# Nanobody design review: a NIPSNAP domain-containing protein from Caldilineaceae

Target sequence: MYINRRTFSTRIGRGEDAVSILKTGAKRLGWKPIYRILTSHFGTFGEVQLELEFETLADYEQFWADFDAAPETAGIMAQWLETVQEGGTNELWEVA

Starting nanobody (VHH), numbered sequentially like the target: EVQLVESGGGLVQAGGSLRLSCVASGIIVSKRVLAWYRQPPGNERDWVATIYQEIIDYADSVKGRFTVSRDNAKNTLYLQMNSLEPEDTATYYCWDYIRGIWGQGTLVTVSS

Here is the predicted structure of the unmutated complex.
């Protein structure tokens, strides 16, 4: 099993908007993998994490290919880029 | 498979210009959030610019000197760098936001 963890720094005051965009986007796109949205309780302020679970690397690749191809993606990304700062990380972890 | 290949780096005197290229495969450049980053020697990677459709954003340190563009027929992203300064010395990377994939980098050295 793999966990894709994406970490984002939100613009000042936009943390709730970022969470809302992720939740709404996942619903609009009908995301099938188990996912979770995390906000920092202690630690770096203004960070949001998205974690998705995949059984295989092929499932991971297909999921993001489907995201790229979806007609809704352009609108979601336009809103997203208004709420987050540049940078962030994209990690893929294998559960031992 | 997504690949990004940078080229066009080299040695240039201060005040000079260079144009960097990032040739992409496995994605369509006009449909992706793409970025330029740079890593000065001994430092972390710094954001330079991001392009998504008609939206282009630049780091303050490069505004007015650097211009991002693309050639959709060649599936290529460009970074035109003008009025180069020694502090622009770095390895420059192309980055795909969705897949989190980096190119191999191209070295730019600006001498006084």
């Amino acid at each position: 099993m793999y966990i894709n963890r994406r970490t984002f720094s939100t613009r000042i005051g936009r943390g709730e908007d970022a969470v809302s965009i992720l939740k709404t986007g996942a619903k609009r796109l009908g995301w099938k993998p188990i996912y979770r949205i995390l906000t920092s309780h202690f630690g770096t302020f203004g960070e949001v994490q998205l974690e998705l679970e995949f059984e295989t690397l092929a499932d991971y690749e297909q999921f993001w290919a489907d995201f790229d191809a979806a007609p809704e993606t352009a609108g979601i990304m336009a809103q997203w880029l208004e709420t987050v700062q540049e940078g962030g990380t994209n990690e893929l972890w294998e559960v031992a | 498979e997504v690949q990004l290949v940078e080229s066009g780096g080299g040695l240039v005197q201060a005040g000079g210009s260079l144009r960097l290229s990032c040739v992409a495969s496995g994605i369509i450049v006009s449909k992706r959030v793409l970025a330029w980053y740079r890593q000065p020697p001994g430092n972390e990677r710094d954001w330079v610019a991001t392009i998504y459709q008609e939206i282009i954003d630049y780091a303050d340190s490069v505004k007015g000197r650097f211009t991002v563009s693309r050639d959709n027929a060649k599936n290529t992203l460009y970074l035109q760098m003008n009025s180069l300064e020694p502090e622009d010395t770095a390895t420059y990377y192309c980055w795909d936001y969705i897949r989190g994939i980096w190119g191999q980098g191209t070295l730019v050295t600006v001498s006084s």

Every structure here, and every gain or loss in binding, is computed rather than measured.

## CDR1 and CDR3

Once R32→Y is made in CDR1, the binder is predicted to grip the target more loosely than the starting design does. A flexible, positive side chain becomes a neutral aromatic one. Neither sequence settles into a reliable pose, so contacts cannot explain the difference.

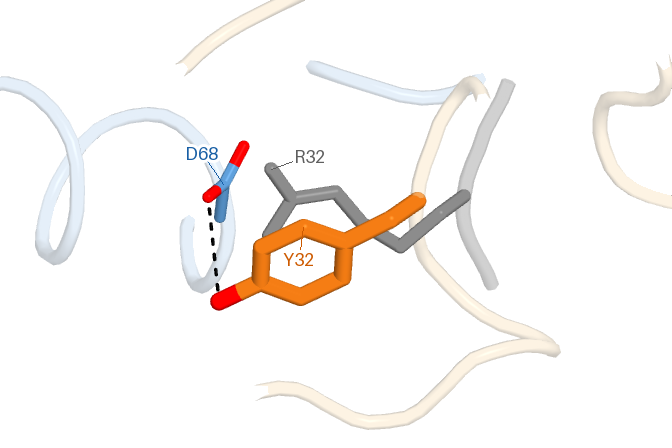
Binder R32→Y near target D68, with the old side chain in gray, the new one in orange and target residues in blue. Each close-up shows one of several predicted models, with close polar atoms joined by dashes; only those that persist from model to model count as bonds in the text.

The Y97→R variant, in CDR3, is expected to leave the binder less able to bind. It trades a phenol ring for a positive charge, and the binder's placement remains uncertain.

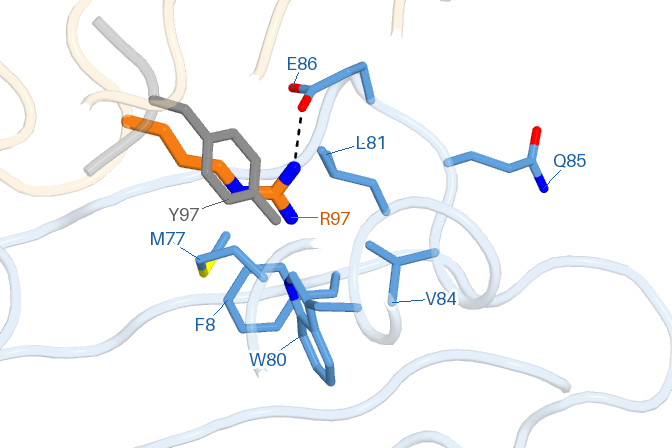
Binder Y97→R with target residues including F8, M77, W80 and E86.

Taken on its own, V33→L in CDR1 is predicted to disfavor binding. The side chain stays hydrophobic but grows longer and loses its beta branch. There is no dependable pose to show why that matters.

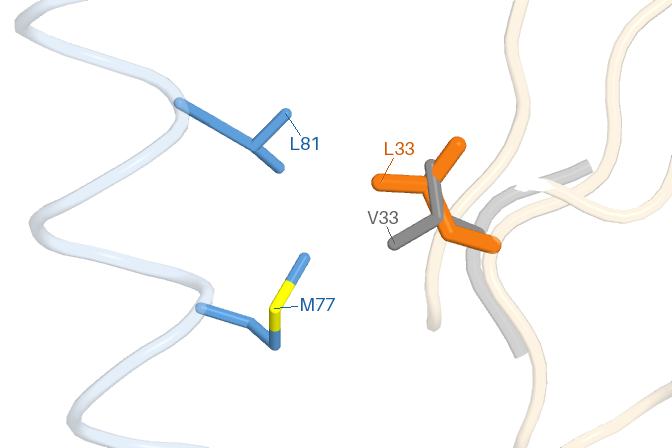
Binder V33→L with target M77 and L81.

I98→Y in CDR3 gives what is likely a poorer binder in the model. A compact aliphatic group becomes a bulky ring, again with no trustworthy contacts to interpret.

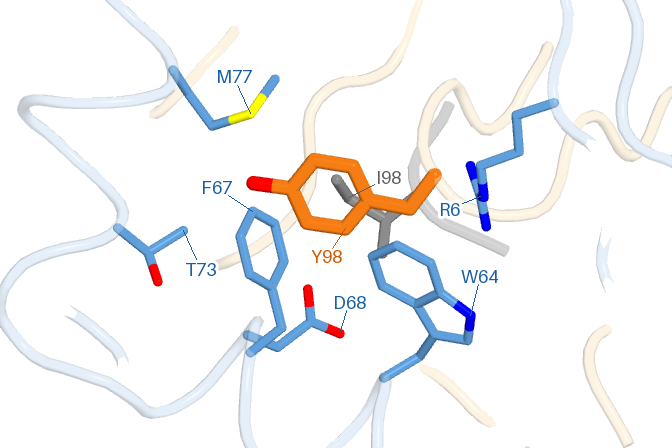
Binder I98→Y with target residues including W64, F67, D68 and M77.

With Y97→L, the predicted grip is looser than that of the starting design. Leucine keeps the hydrophobic character but gives up both ring and hydroxyl. The pose is still unresolved.

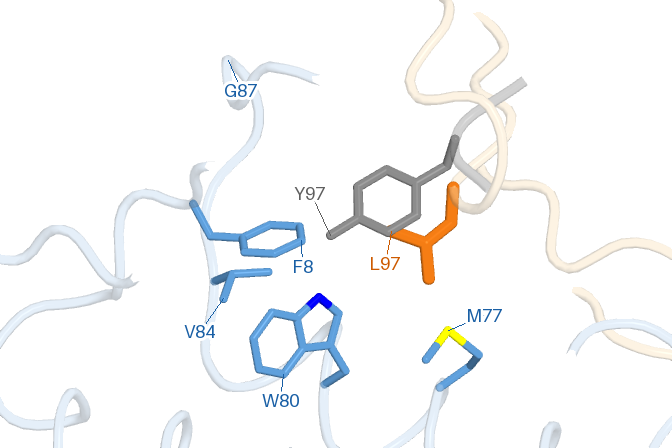
Binder Y97→L with target residues including F8, M77 and W80.

The Y97→F variant is also computed to bind less well. Only the hydroxyl is removed, which suggests that this group is useful, although no reliable structure shows it at work.

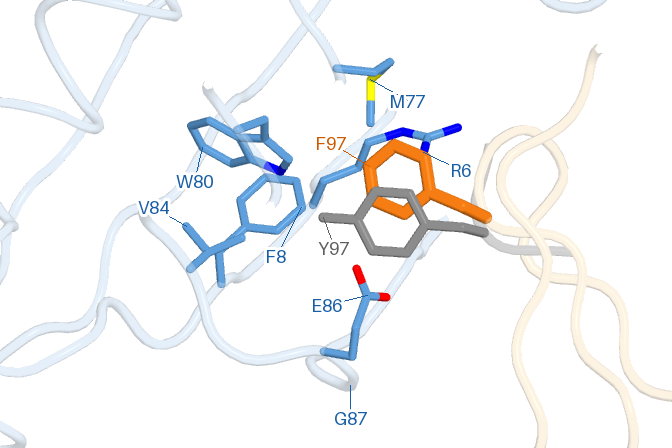
Binder Y97→F with target residues including F8, M77, W80 and V84.

By itself, I98→K is predicted to work against binding. It puts a flexible, charged chain in place of a hydrophobic one, and the docking is too uncertain to supply a reason. The starting sequence remains the working design.

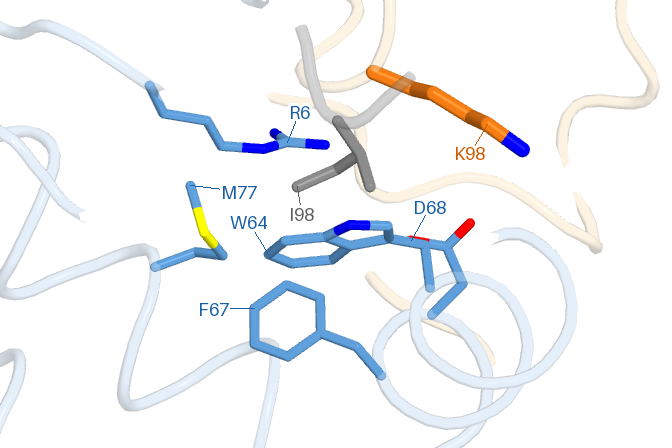
Binder I98→K with target R6, W64, F67, D68 and M77.

## CDR2 and the far end of CDR3

I55→F in CDR2 yields a likely better binder, by prediction, than the working design. The complex now has a credible pose, in which binder F55 rests against L81 on a target helix. A broad aromatic face plausibly covers that leucine better than isoleucine can. F55 is carried forward.

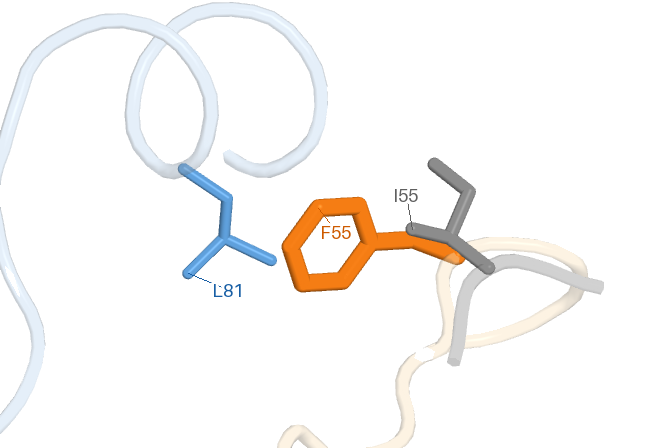
Binder I55→F with target L81.

Once G100→D is made in CDR3, the binder is predicted to grip the target far more tightly. Glycine only grazes N90 on a target strand, whereas aspartate lies against it and forms a hydrogen bond. A carboxylate is a natural acceptor for an asparagine amide, and replacing glycine may also steady the loop. The gain comes even though binder Y97 loses contact with target F8, and binder I98 with target W64. D100 joins the working design.

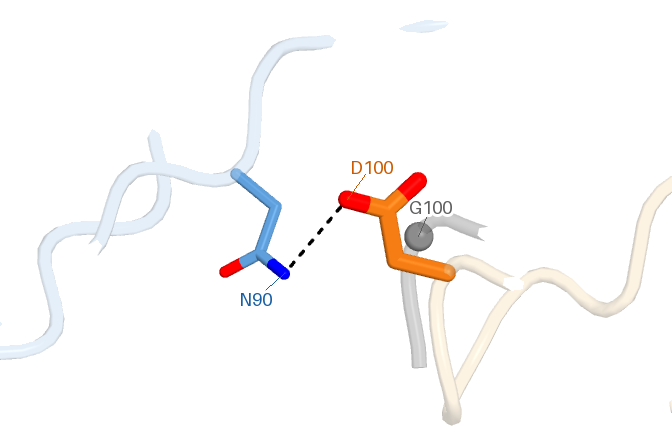
Binder G100→D with target N90.

## The middle of CDR3

The Y97→G variant is expected to leave the binder far less able to bind. In the working design, this tyrosine sits against target M77 and W80 and hydrogen-bonds to W80. Without the side chain, the binder no longer has a reliable pose. Together with the earlier arginine, leucine and phenylalanine variants, this suggests that the site wants both a ring and a hydroxyl.

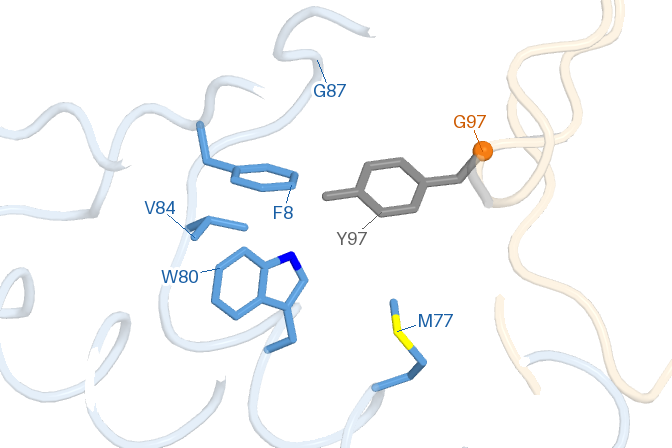
Binder Y97→G, overlaid on the earlier design's pose, with target residues including F8, M77 and W80.

Taken alone, I98→L is predicted to disfavor binding. Isoleucine touches target F67 and M77, and its backbone hydrogen-bonds to target R6. Leucine keeps that bond and F67, but exchanges M77 for target W64 and D68, while binder R99 loses touch with target A65. The two side chains are isomers, so shape probably matters here beyond hydrophobicity.

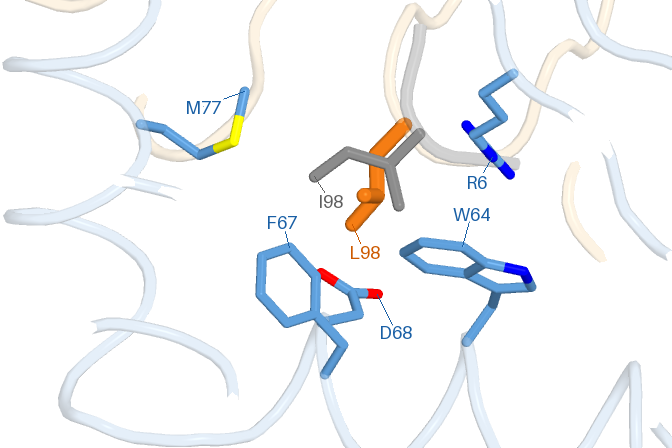
Binder I98→L with target R6, W64, F67, D68 and M77.

R99→G makes for a much poorer binder in the prediction. The arginine lies along target W64, A65 and D68 and forms a salt bridge with D68. With glycine, the pose becomes uncertain. Lost charge pairing, lost surface contact and a floppier loop could all contribute, and this variant does not separate them.

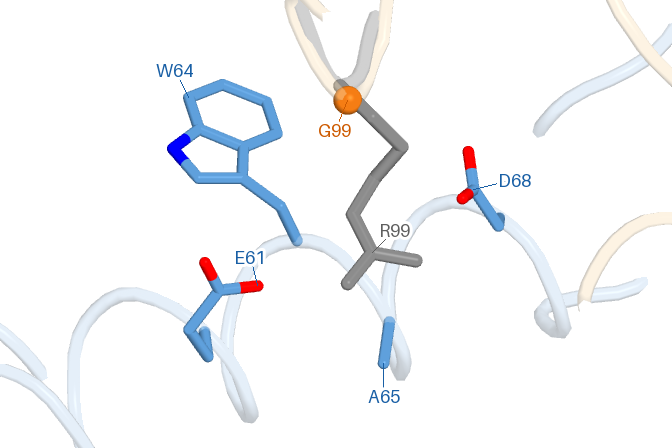
Binder R99→G, overlaid on the earlier design's pose, with target E61, W64, A65 and D68.

## CDR2 side chains

With F55→L, the binder is expected to hold the target more loosely than the working design does. Phenylalanine reaches target L81, but leucine makes no consistent contact with the target. Since isoleucine also fares worse here, the ring's reach and flat surface seem to be what count.

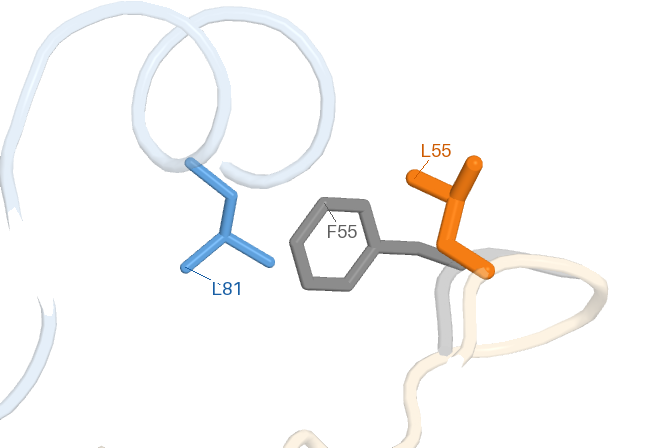
Binder F55→L with target L81.

The Y52→I variant is computed to be far less able to bind. Tyrosine spans target M77 and L81, while isoleucine keeps M77 and meets target A74 instead of L81.

The change spreads through the interface. Binder V33 and F55 also lose L81, binder Y97 shifts its nonpolar contact from target W80 to L81, and binder Q53 meets A74. Binder D96 ends up near the like charge of target D68. The tyrosine therefore seems to keep the loops aligned on this helical surface, and it stays.

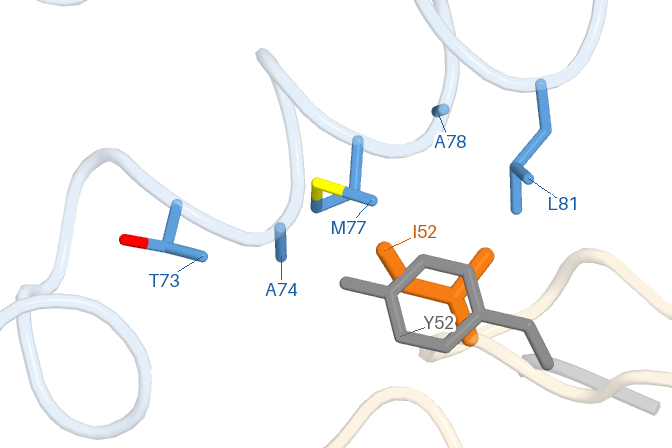
Binder Y52→I with target T73, A74, M77, A78 and L81.

## CDR3 and CDR1 around target D68

On its own, D96→N in CDR3 is predicted to favor binding strongly. The aspartate has no steady target partner, whereas asparagine hydrogen-bonds to target D68. At nearly the same size, the substitution removes a negative charge and supplies a donor, both of which should suit an acidic neighbor. Binder F55 also gains contact with target E82 and binder I98 with D68, while binder R99 leaves target W64. N96 is carried forward.

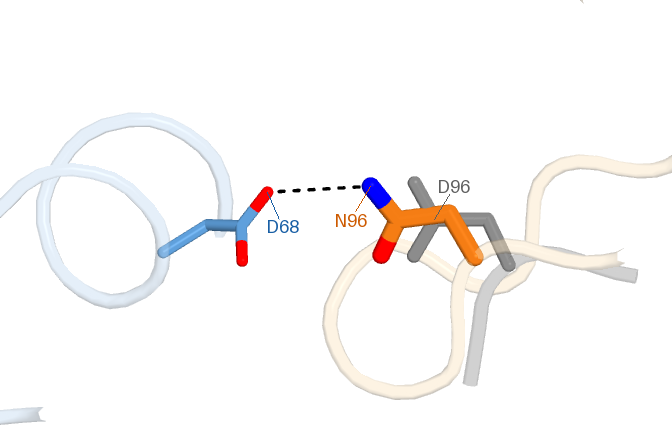
Binder D96→N with target D68.

I98→L, now alongside N96, again gives a predicted poorer binder than the working design. This time leucine keeps all of isoleucine's target partners (F67, D68, M77 and the backbone bond to R6) and adds W64. Losing M77 therefore cannot explain both leucine results, and the contacts offer no clear cause. Isoleucine's beta branch may better support the loop's shape.

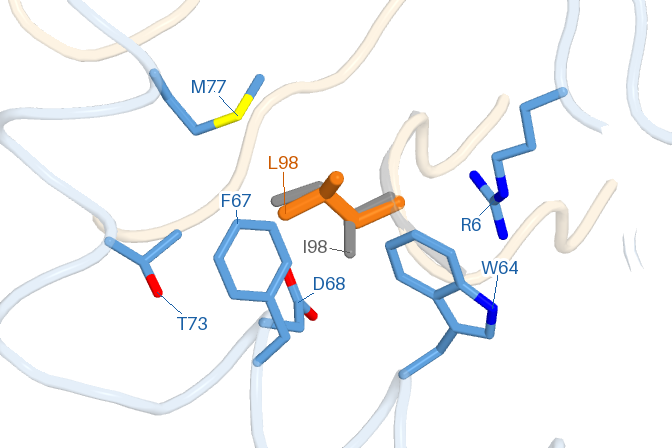
Binder I98→L in the N96 design, with target residues including R6, W64, F67, D68 and M77.

Once R32→N is made in CDR1, the modelled grip is looser than that of the working design. Arginine lies against target D68 and forms a salt bridge, but the shorter, neutral asparagine only brushes it. Binder N96 also loses its hydrogen bond to D68, while binder R99 regains target W64. Tyrosine scores no better than arginine here either, so a long, positive side chain appears to suit this position. R32 stays.

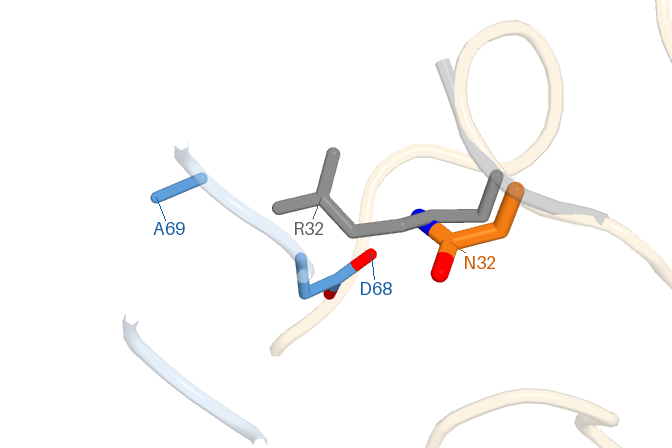
Binder R32→N with target D68 and A69.

## The assembled interface

The best design combines I55→F, G100→D and D96→N. It is predicted to bind far better than the start, and its modelled interface is confident.

Final sequence: EVQLVESGGGLVQAGGSLRLSCVASGIIVSKRVLAWYRQPPGNERDWVATIYQEFIDYADSVKGRFTVSRDNAKNTLYLQMNSLEPEDTATYYCWNYIRDIWGQGTLVTVSS

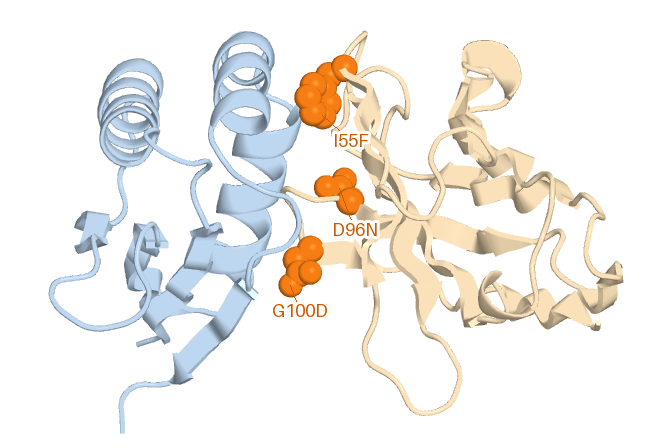
The final complex, with the target in pale blue, the binder in pale orange and the side chains that differ from the start as orange spheres.

The predictions favor aromatic coverage of the target's hydrophobic patch at M77, W80 and L81. Binder Y52 spans M77 and L81, F55 covers L81 and reaches E82, and Y97 combines ring contact with a hydrogen bond to W80. Smaller aliphatic side chains do worse at each of these binder positions. Beta-branched residues complete the fit, with binder V33 against target M77 and L81, and binder I98 against target F67, D68 and M77, its backbone bonded to R6. Binder framework residue W47 touches target E86, but its contribution is untested.

On the polar side, the predictions favor positive charges and hydrogen-bond donors around target D68, supplied by binder R32, R99 and N96. At target N90 they favor a short acceptor, binder D100. They argue against an acid at binder position 96, glycine at 97 or 99, and leucine in place of V33 or I98. Extra contact with target W64 is not worth pursuing for its own sake, since the variants that gain it are all predicted to bind less well.